The target is ribosome-binding factor A from Mycoplasmatota.

Target sequence: MPKISIQKKESYYHQLIAQIINENLSEKFEVSVTAVKLSNDGSHLRVYFSFLKNDKKSLEYLENAKGFIKHKLAQQSTTYKVPELHFELDTVAKEVEKIDKLIKKIHQNDKKENQ

Starting binder sequence: MNFKFMIKFLKHRIKKAKKAEELIKELLKRGNIELAKKAMEIYKKIQKRIKNNFKIFANLVKKELQKD

A model of the two together, with the target as the first chain:
């Protein structure tokens, strides 16, 4: 299985899902499709989202809209098979915050040792 | 098309990339190589998201201009 084919399909689905959301959902809903990951056999697509607020509630809203998104993807896809969609929250901003908190804890310990 | 939101998310990602870069510098200064490597991985993820989402944004703008 050539890696170029998987990465090309991955980029295609990323663009198309972002387009579907921008055209149909984004006027009333602040969301970004930040990344996608297609399984090696092409049958599963993980779709990562960022929201500006209310991450949990926003992701639940997208889960309820998944059928609509799948339908639009099937209409516009050039492949005969639409992969199974798995919606996930993009955690990158949270990972930055975790490291920032660890550094702040280190600074607090530095002050205690220098008393 | 709501390009305003796409720009807003792009600006947010640029801010987070700058923050991650600052964290990497501080961790290297302290000699915490393990955590610095973790922060570098996060920085790379943010940069990839900026690149890919800017590409999507550019393609959508191009498509919108072709409608006219």
């Amino acid at each position: 299985m050539p890696k170029i084919s998987i990465q090309k399909k991955e980029s295609y689905y990323h663009q198309l899902i972002a387009q579907i959301i921008n055209e149909n959902l984004s006027e009333k809903f602040e969301v970004s499709v930040t990344a996608v990951k297609l399984s090696n056999d092409g049958s599963h697509l993980r779709v990562y989202f960022s929201f500006l607020k209310n991450d949990k509630k926003s992701l639940e809203y997208l889960e309820n809209a998944k059928g609509f998104i799948k339908h639009k993807l099937a209409q516009q896809s050039t492949t005969y098979k639409v992969p199974e969609l798995h919606f996930e929250l993009d955690t990158v901003a949270k990972e930055v915050e975790k490291i920032d908190k660890l550094i702040k804890k280190i600074h607090q310990n530095d002050k205690k040792e220098n008393q | 098309m709501n390009f305003k939101f796409m720009i807003k998310f792009l600006k947010h990602r640029i801010k987070k990339a700058k923050k991650a870069e600052e964290l990497i510098k501080e961790l290297l200064k302290r000699g915490n190589i393990e955590l610095a490597k973790k922060a570098m991985e996060i920085y790379k993820k943010i940069q990839k998201r900026i690149k890919n989402n800017f590409k999507i944004f550019a393609n959508l703008v191009k498509k919108e201009l072709q409608k006219d």

Nothing here was measured: both the structures and the effects on binding are computed predictions.

The first variant changes the binder's Lys19 to Arg and Asn53 to Asp, and is predicted to bind more weakly than the starting design. Arg19 keeps the salt bridge to the target's Asp100 but gives up lysine's packing against Val96 and Asp100. Asn53, on the binder's second helix, forms a hydrogen bond to the backbone of the target's Thr34, which Asp53 does not. Aspartate has no amide to donate such a bond, a plausible cost, though either mutation could contribute.

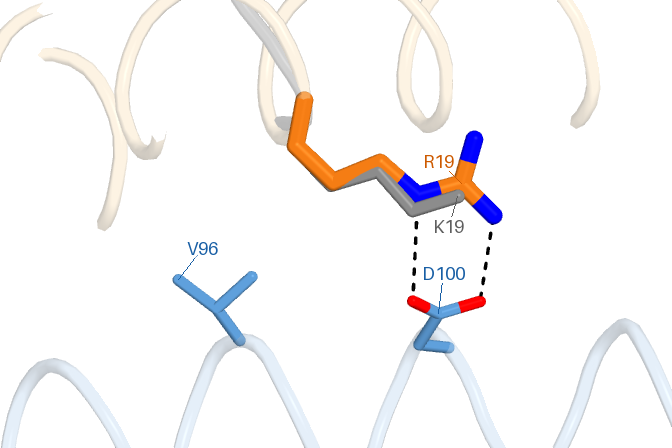
Lys19 to Arg beside the target's Val96 and Asp100, with the old side chain gray, the new one orange and target residues blue. The close-ups each come from a single predicted structure, whose polar contacts are dashed; the text counts only contacts that most of the models share.

With Leu27 to His and Lys55 to Tyr, computed binding goes down. Histidine rests on the target's Ile103 as leucine does, and Tyr55 only grazes the target's Ser11 and Gln15. The binder's Asn2 loses a hydrogen bond to the backbone of the target's Ser26, but the mutated sites offer no clear explanation.

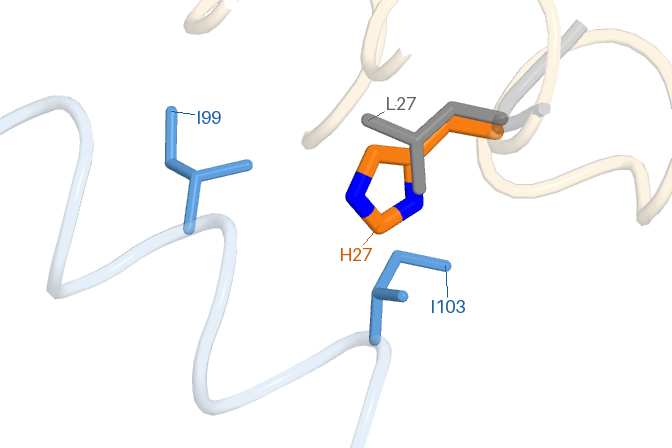
Leu27 to His, with the target's Ile99 and Ile103.

Phe5 to Asp together with Ile56 to Thr is predicted to bind far worse. Phe5, early in the first helix, lies against the target's Ser26, Phe29 and Glu30; aspartate retains only the Glu30 contact and brings two negative charges together. Thr56 gains a hydrogen bond to the target's Gln15 but loses isoleucine's packing on His14, Gln15 and Ala18. Charge repulsion and lost nonpolar contact probably both count.

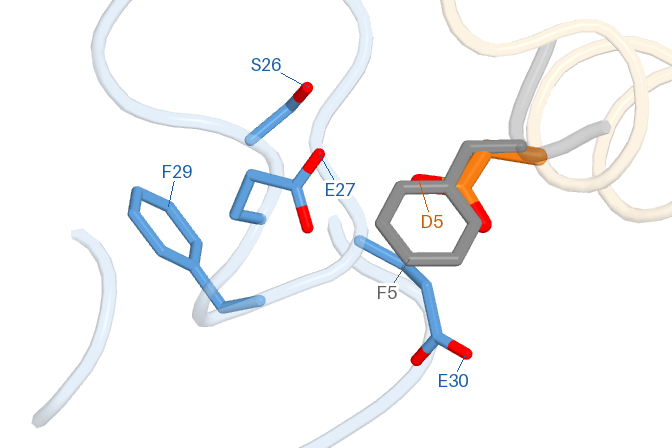
Phe5 to Asp, with the target's Ser26, Glu27, Phe29 and Glu30.

Combining Lys8 to Arg, Lys16 to Met, Leu27 to Ile and Ile56 to Leu is expected to hurt binding. Arg8 preserves the salt bridge to the target's Glu30 but no longer leans on Leu52. Ile27 and Leu56 keep their predecessors' partners, while Met16 adds packing against the target's Val92, Ala93 and Val96. Several contacts shift elsewhere, and no single cause stands out.

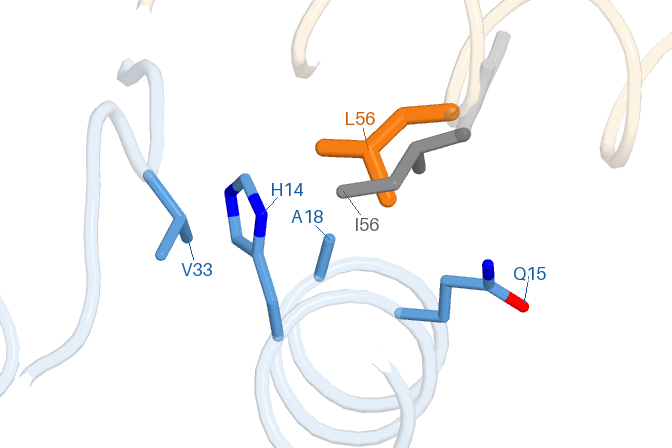
Ile56 to Leu, with the target's His14, Gln15, Ala18 and Val33.

Leu60 to Asn, on its own, is predicted to weaken binding. Leucine lies against the target's Gln19, whereas the polar asparagine merely brushes Gln15. The binder's Asn53 also trades its hydrogen bond to the target's Thr34 backbone for one to Ser32. Position 60 seems to benefit from a nonpolar side chain even though its partner is polar, perhaps because glutamine's methylene groups offer a surface to rest on.

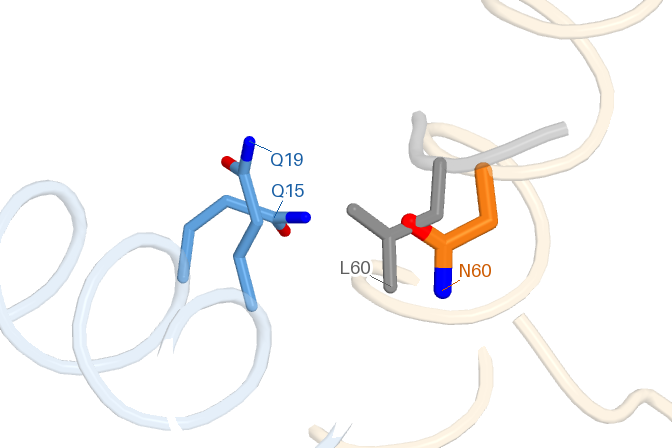
Leu60 to Asn, with the target's Gln15 and Gln19.

Computed binding falls with Leu35 to Pro, Ile46 to Leu, Lys55 to Leu and Asn59 to Tyr. Pro35 loses leucine's contacts with the target's Ile99 and Leu102, and proline can disturb a helix. Leu46 still meets the target's Val92, Leu55 makes no lasting contact, and Tyr59 hydrogen-bonds to the target's Gln19 in place of Gln15. The binder's Asn53 again loses its bond to the target backbone, leaving several possible causes.

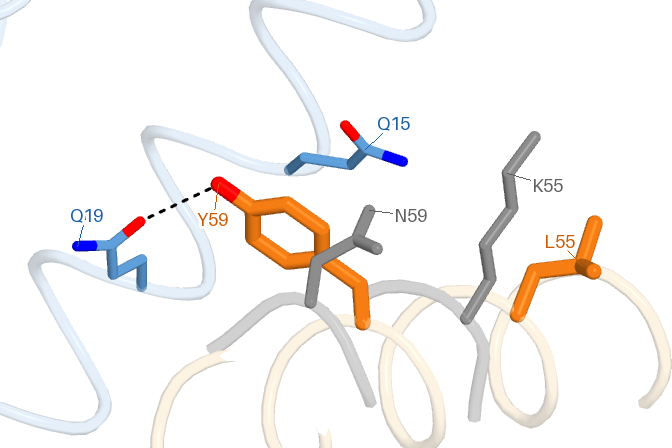
Asn59 to Tyr and Lys55 to Leu, with the target's Gln15 and Gln19.

A variant carrying Phe5 to Met, Leu27 to Ile, Leu35 to Phe and Lys45 to Phe is predicted to bind much more weakly. Met5 loses touch with the target's Phe29. Ile27 shifts from the target's Ile103 to Ile106, and Phe35 leaves Ile99 to lie against Leu102, Lys105 and Ile106. Phe45 still covers the target's Val92 but cannot form lysine's salt bridge to Glu95. The added aromatic surface apparently fails to make up for these losses.

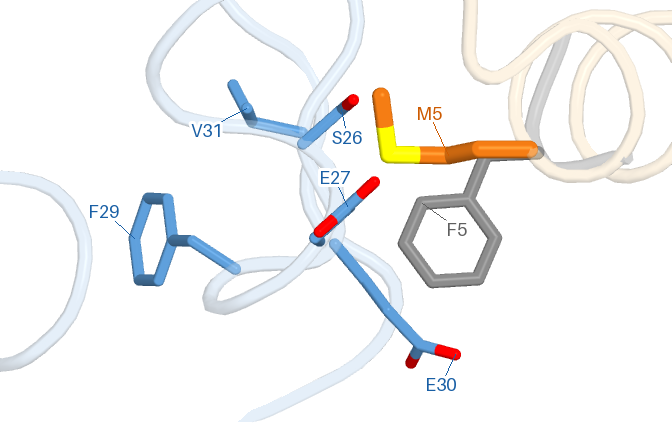
Phe5 to Met, with the target's Ser26, Glu27, Phe29, Glu30 and Val31.

Lys8 to Ile with Asn52 to Asp is predicted to bind more tightly, and replaces the starting binder as the best design so far. Ile8 gives up the salt bridge to the target's Glu30 and keeps the contact with its Leu52. The binder's residue 52 only skims the target's His14, before and after. An exposed salt bridge may be worth less here than a nonpolar partner for leucine, but the two mutations are not tested apart.

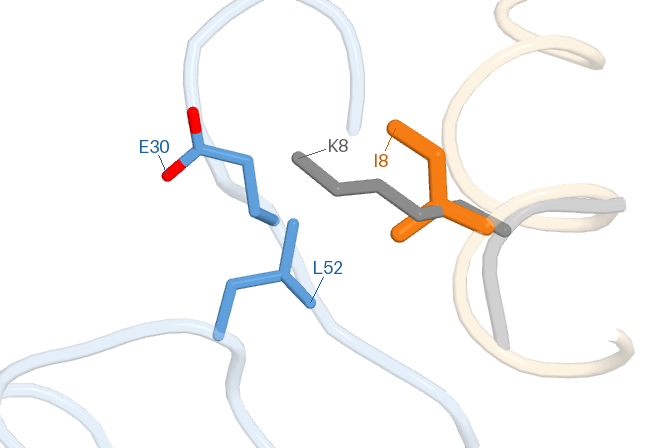
Lys8 to Ile, with the target's Glu30 and Leu52.

Adding Lys19 to Arg, Ala20 to Leu, Leu23 to Tyr and Ala39 to Val makes computed binding go up, and all four are carried forward. The alanines hardly reach the target, whereas Leu20 now packs against its Val96 and Val39 against its Ile99. Tyr23 keeps leucine's contacts with the target's Ile99, Asp100 and Ile103 and adds a hydrogen bond to Asp100, which also pairs with the binder's Arg19. Fuller coverage of this largely nonpolar helix face is a likely reason. Arg19 also appears in the first variant, so its own effect remains uncertain.

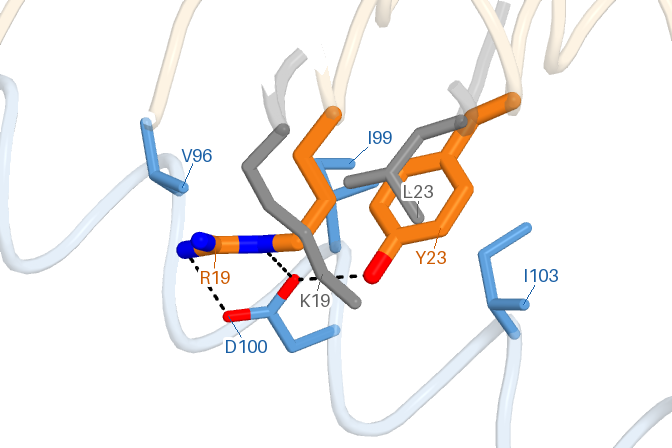
Leu23 to Tyr and Lys19 to Arg, with the target's Val96, Ile99, Asp100 and Ile103.

Phe5 to Pro with Lys63 to Ile leaves predicted binding about the same, and neither is kept. In the best design so far, Phe5 packs only against the target's Glu30, and proline does likewise. Ile63 loses lysine's hydrogen bond and packing with the target's Gln19 and its salt bridge to Glu23, suggesting that these contacts contribute little.

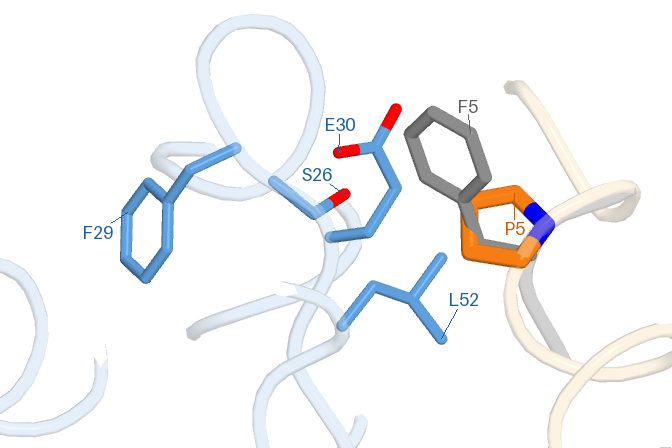
Phe5 to Pro, with the target's Ser26, Phe29, Glu30 and Leu52.

Asn32 to Phe makes no real difference to computed binding and is dropped. This residue sits in the loop between the binder's helices, where neither side chain holds a contact with the target.

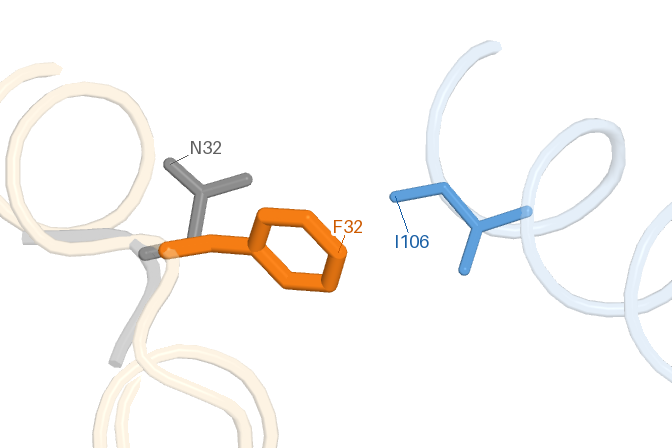
Asn32 to Phe, with the target's Ile106.

Together, Phe5 to Met, Glu26 to Tyr, Arg30 to Asn and Asn59 to Gln are predicted to bind worse. Met5 adds a contact with the target's Ser26. Tyr26 exchanges glutamate's hydrogen bond to the target's His107 for one to Asp110 and packs on Ile106, while the short Asn30 loses arginine's contact with Ile106 and its salt bridge to Asp110. Gln59 no longer hydrogen-bonds to the target's Gln15, nor does the binder's Tyr23 to Asp100. The net loss of polar pairings may explain the decline.

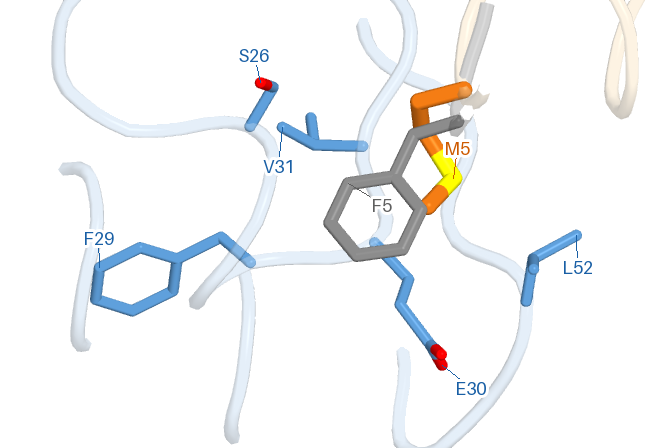
Phe5 to Met, with the target's Ser26, Phe29, Glu30, Val31 and Leu52.

With Phe5 to Pro and Leu27 to Ala, predicted binding holds roughly level, and the best design so far stands. Proline again keeps the contact with the target's Glu30. Ala27 no longer reaches the target's Ile103, while the binder's Lys38 picks up Ile99. Leu27 seems dispensable at this stage, perhaps because Tyr23 also covers Ile103.

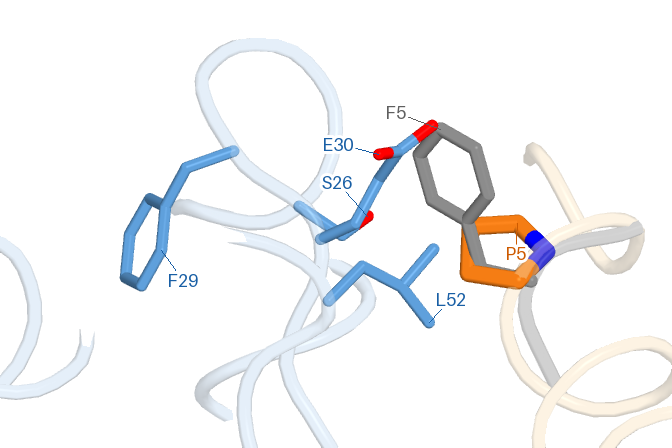
Phe5 to Pro, with the target's Ser26, Phe29, Glu30 and Leu52.

Glu26 to Leu with Ile42 to Lys is expected to hurt binding severely. The binder adopts a different pose, in which neither new residue stays in contact with the target. Lost are Glu26's hydrogen bond to the target's His107 and Ile42's packing against Glu95 and Ile99. A charge facing Ile99 could plausibly upset the interface, although the share of each mutation is unknown.

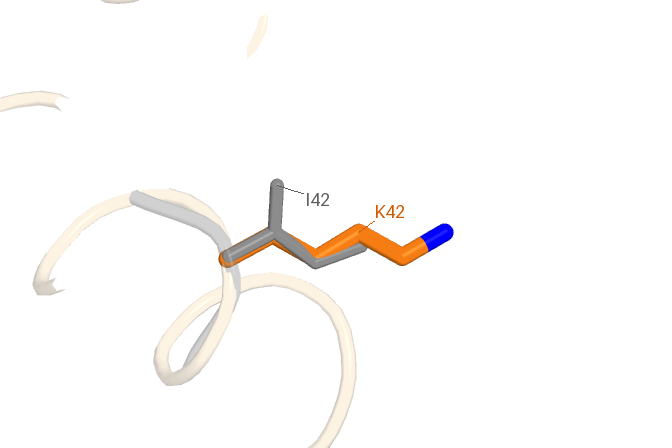
Ile42 to Lys, with the old binder laid onto the new pose and no target residue close enough to be drawn.

For Phe3 to Leu, computed binding is essentially unchanged, and the mutation is not retained. Phenylalanine has no stable target contact here, and leucine only brushes the target's Asn22.

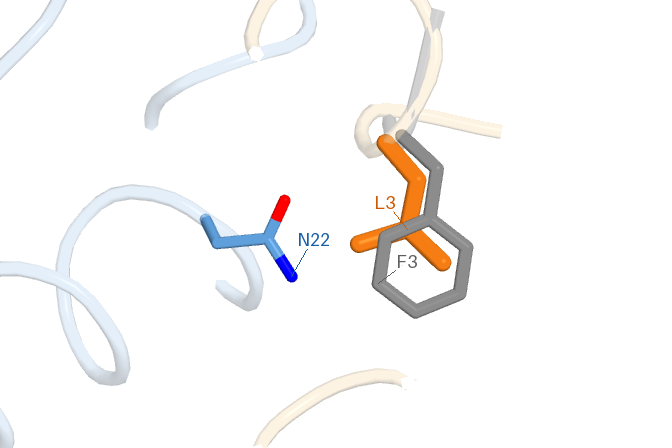
Phe3 to Leu, with the target's Asn22.

Arg13 to Phe is predicted to bind better and is kept. Arginine's hydrogen bond to the target's Ser32 gives way to packing against Thr34, on a strand, and Val92, on a helix. The ring probably buries nonpolar surface between the two that is worth more than the bond. Nearby, the binder's Phe9 loses contact with the target's Glu30 and Val31, while Phe5 gains Ser26 and Glu27.

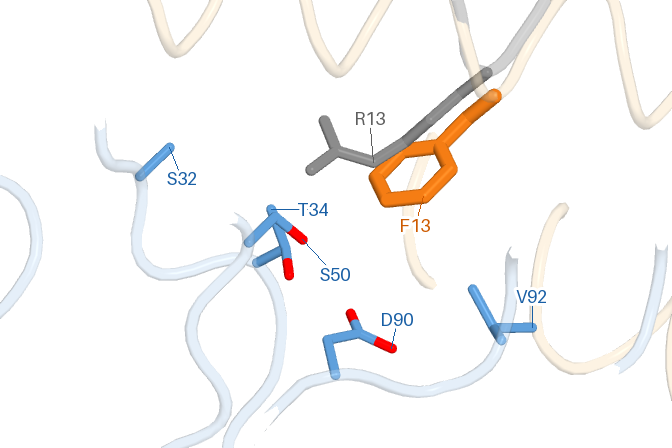
Arg13 to Phe, with the target's Ser32, Thr34, Ser50, Asp90 and Val92.

The best design overall carries Lys8 to Ile, Arg13 to Phe, Lys19 to Arg, Ala20 to Leu, Leu23 to Tyr, Ala39 to Val and Asn52 to Asp. It is predicted to bind far better than the starting binder, with a confidently modelled interface.

Final binder sequence: MNFKFMIIFLKHFIKKAKRLEEYIKELLKRGNIELAKKVMEIYKKIQKRIKDNFKIFANLVKKELQKD

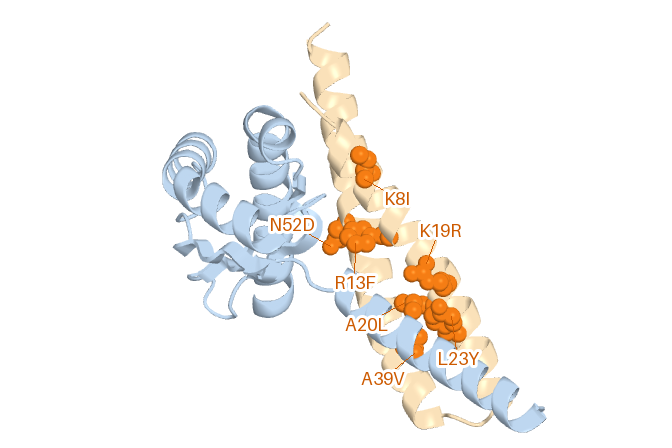
The final complex, with the target pale blue, the binder pale orange and side chains that differ from the start as orange spheres.

The predictions favor a binder that covers the target's Val92, Val96, Ile99 and Ile103 with nonpolar side chains at positions 20, 39, 42 and 46 and a tyrosine at 23. They also favor phenylalanine at binder position 13, the one gain traced to a single mutation, and leucine over asparagine at 60. The binder's Ile8 and Phe9 against the target's Leu52, and Ile56 against His14 and Gln15, extend this packing.

Around it, the favored design pairs the binder's Arg19, Arg30, Lys45 and Arg49 with the target's Asp100, Asp110, Glu95 and Asp90, respectively. Its Glu26, Asn53 and Asn59 hydrogen-bond to the target's His107, Thr34 backbone and Gln15, though none of these pairings is tested alone. Binder positions 3 and 32 appear tolerant. On the evidence of combined mutations, the predictions argue against an acid at 5 beside the target's Glu30, a charge at 42, proline at 35 and stripping away the polar partners of the target's His107, Asp110 and Glu95.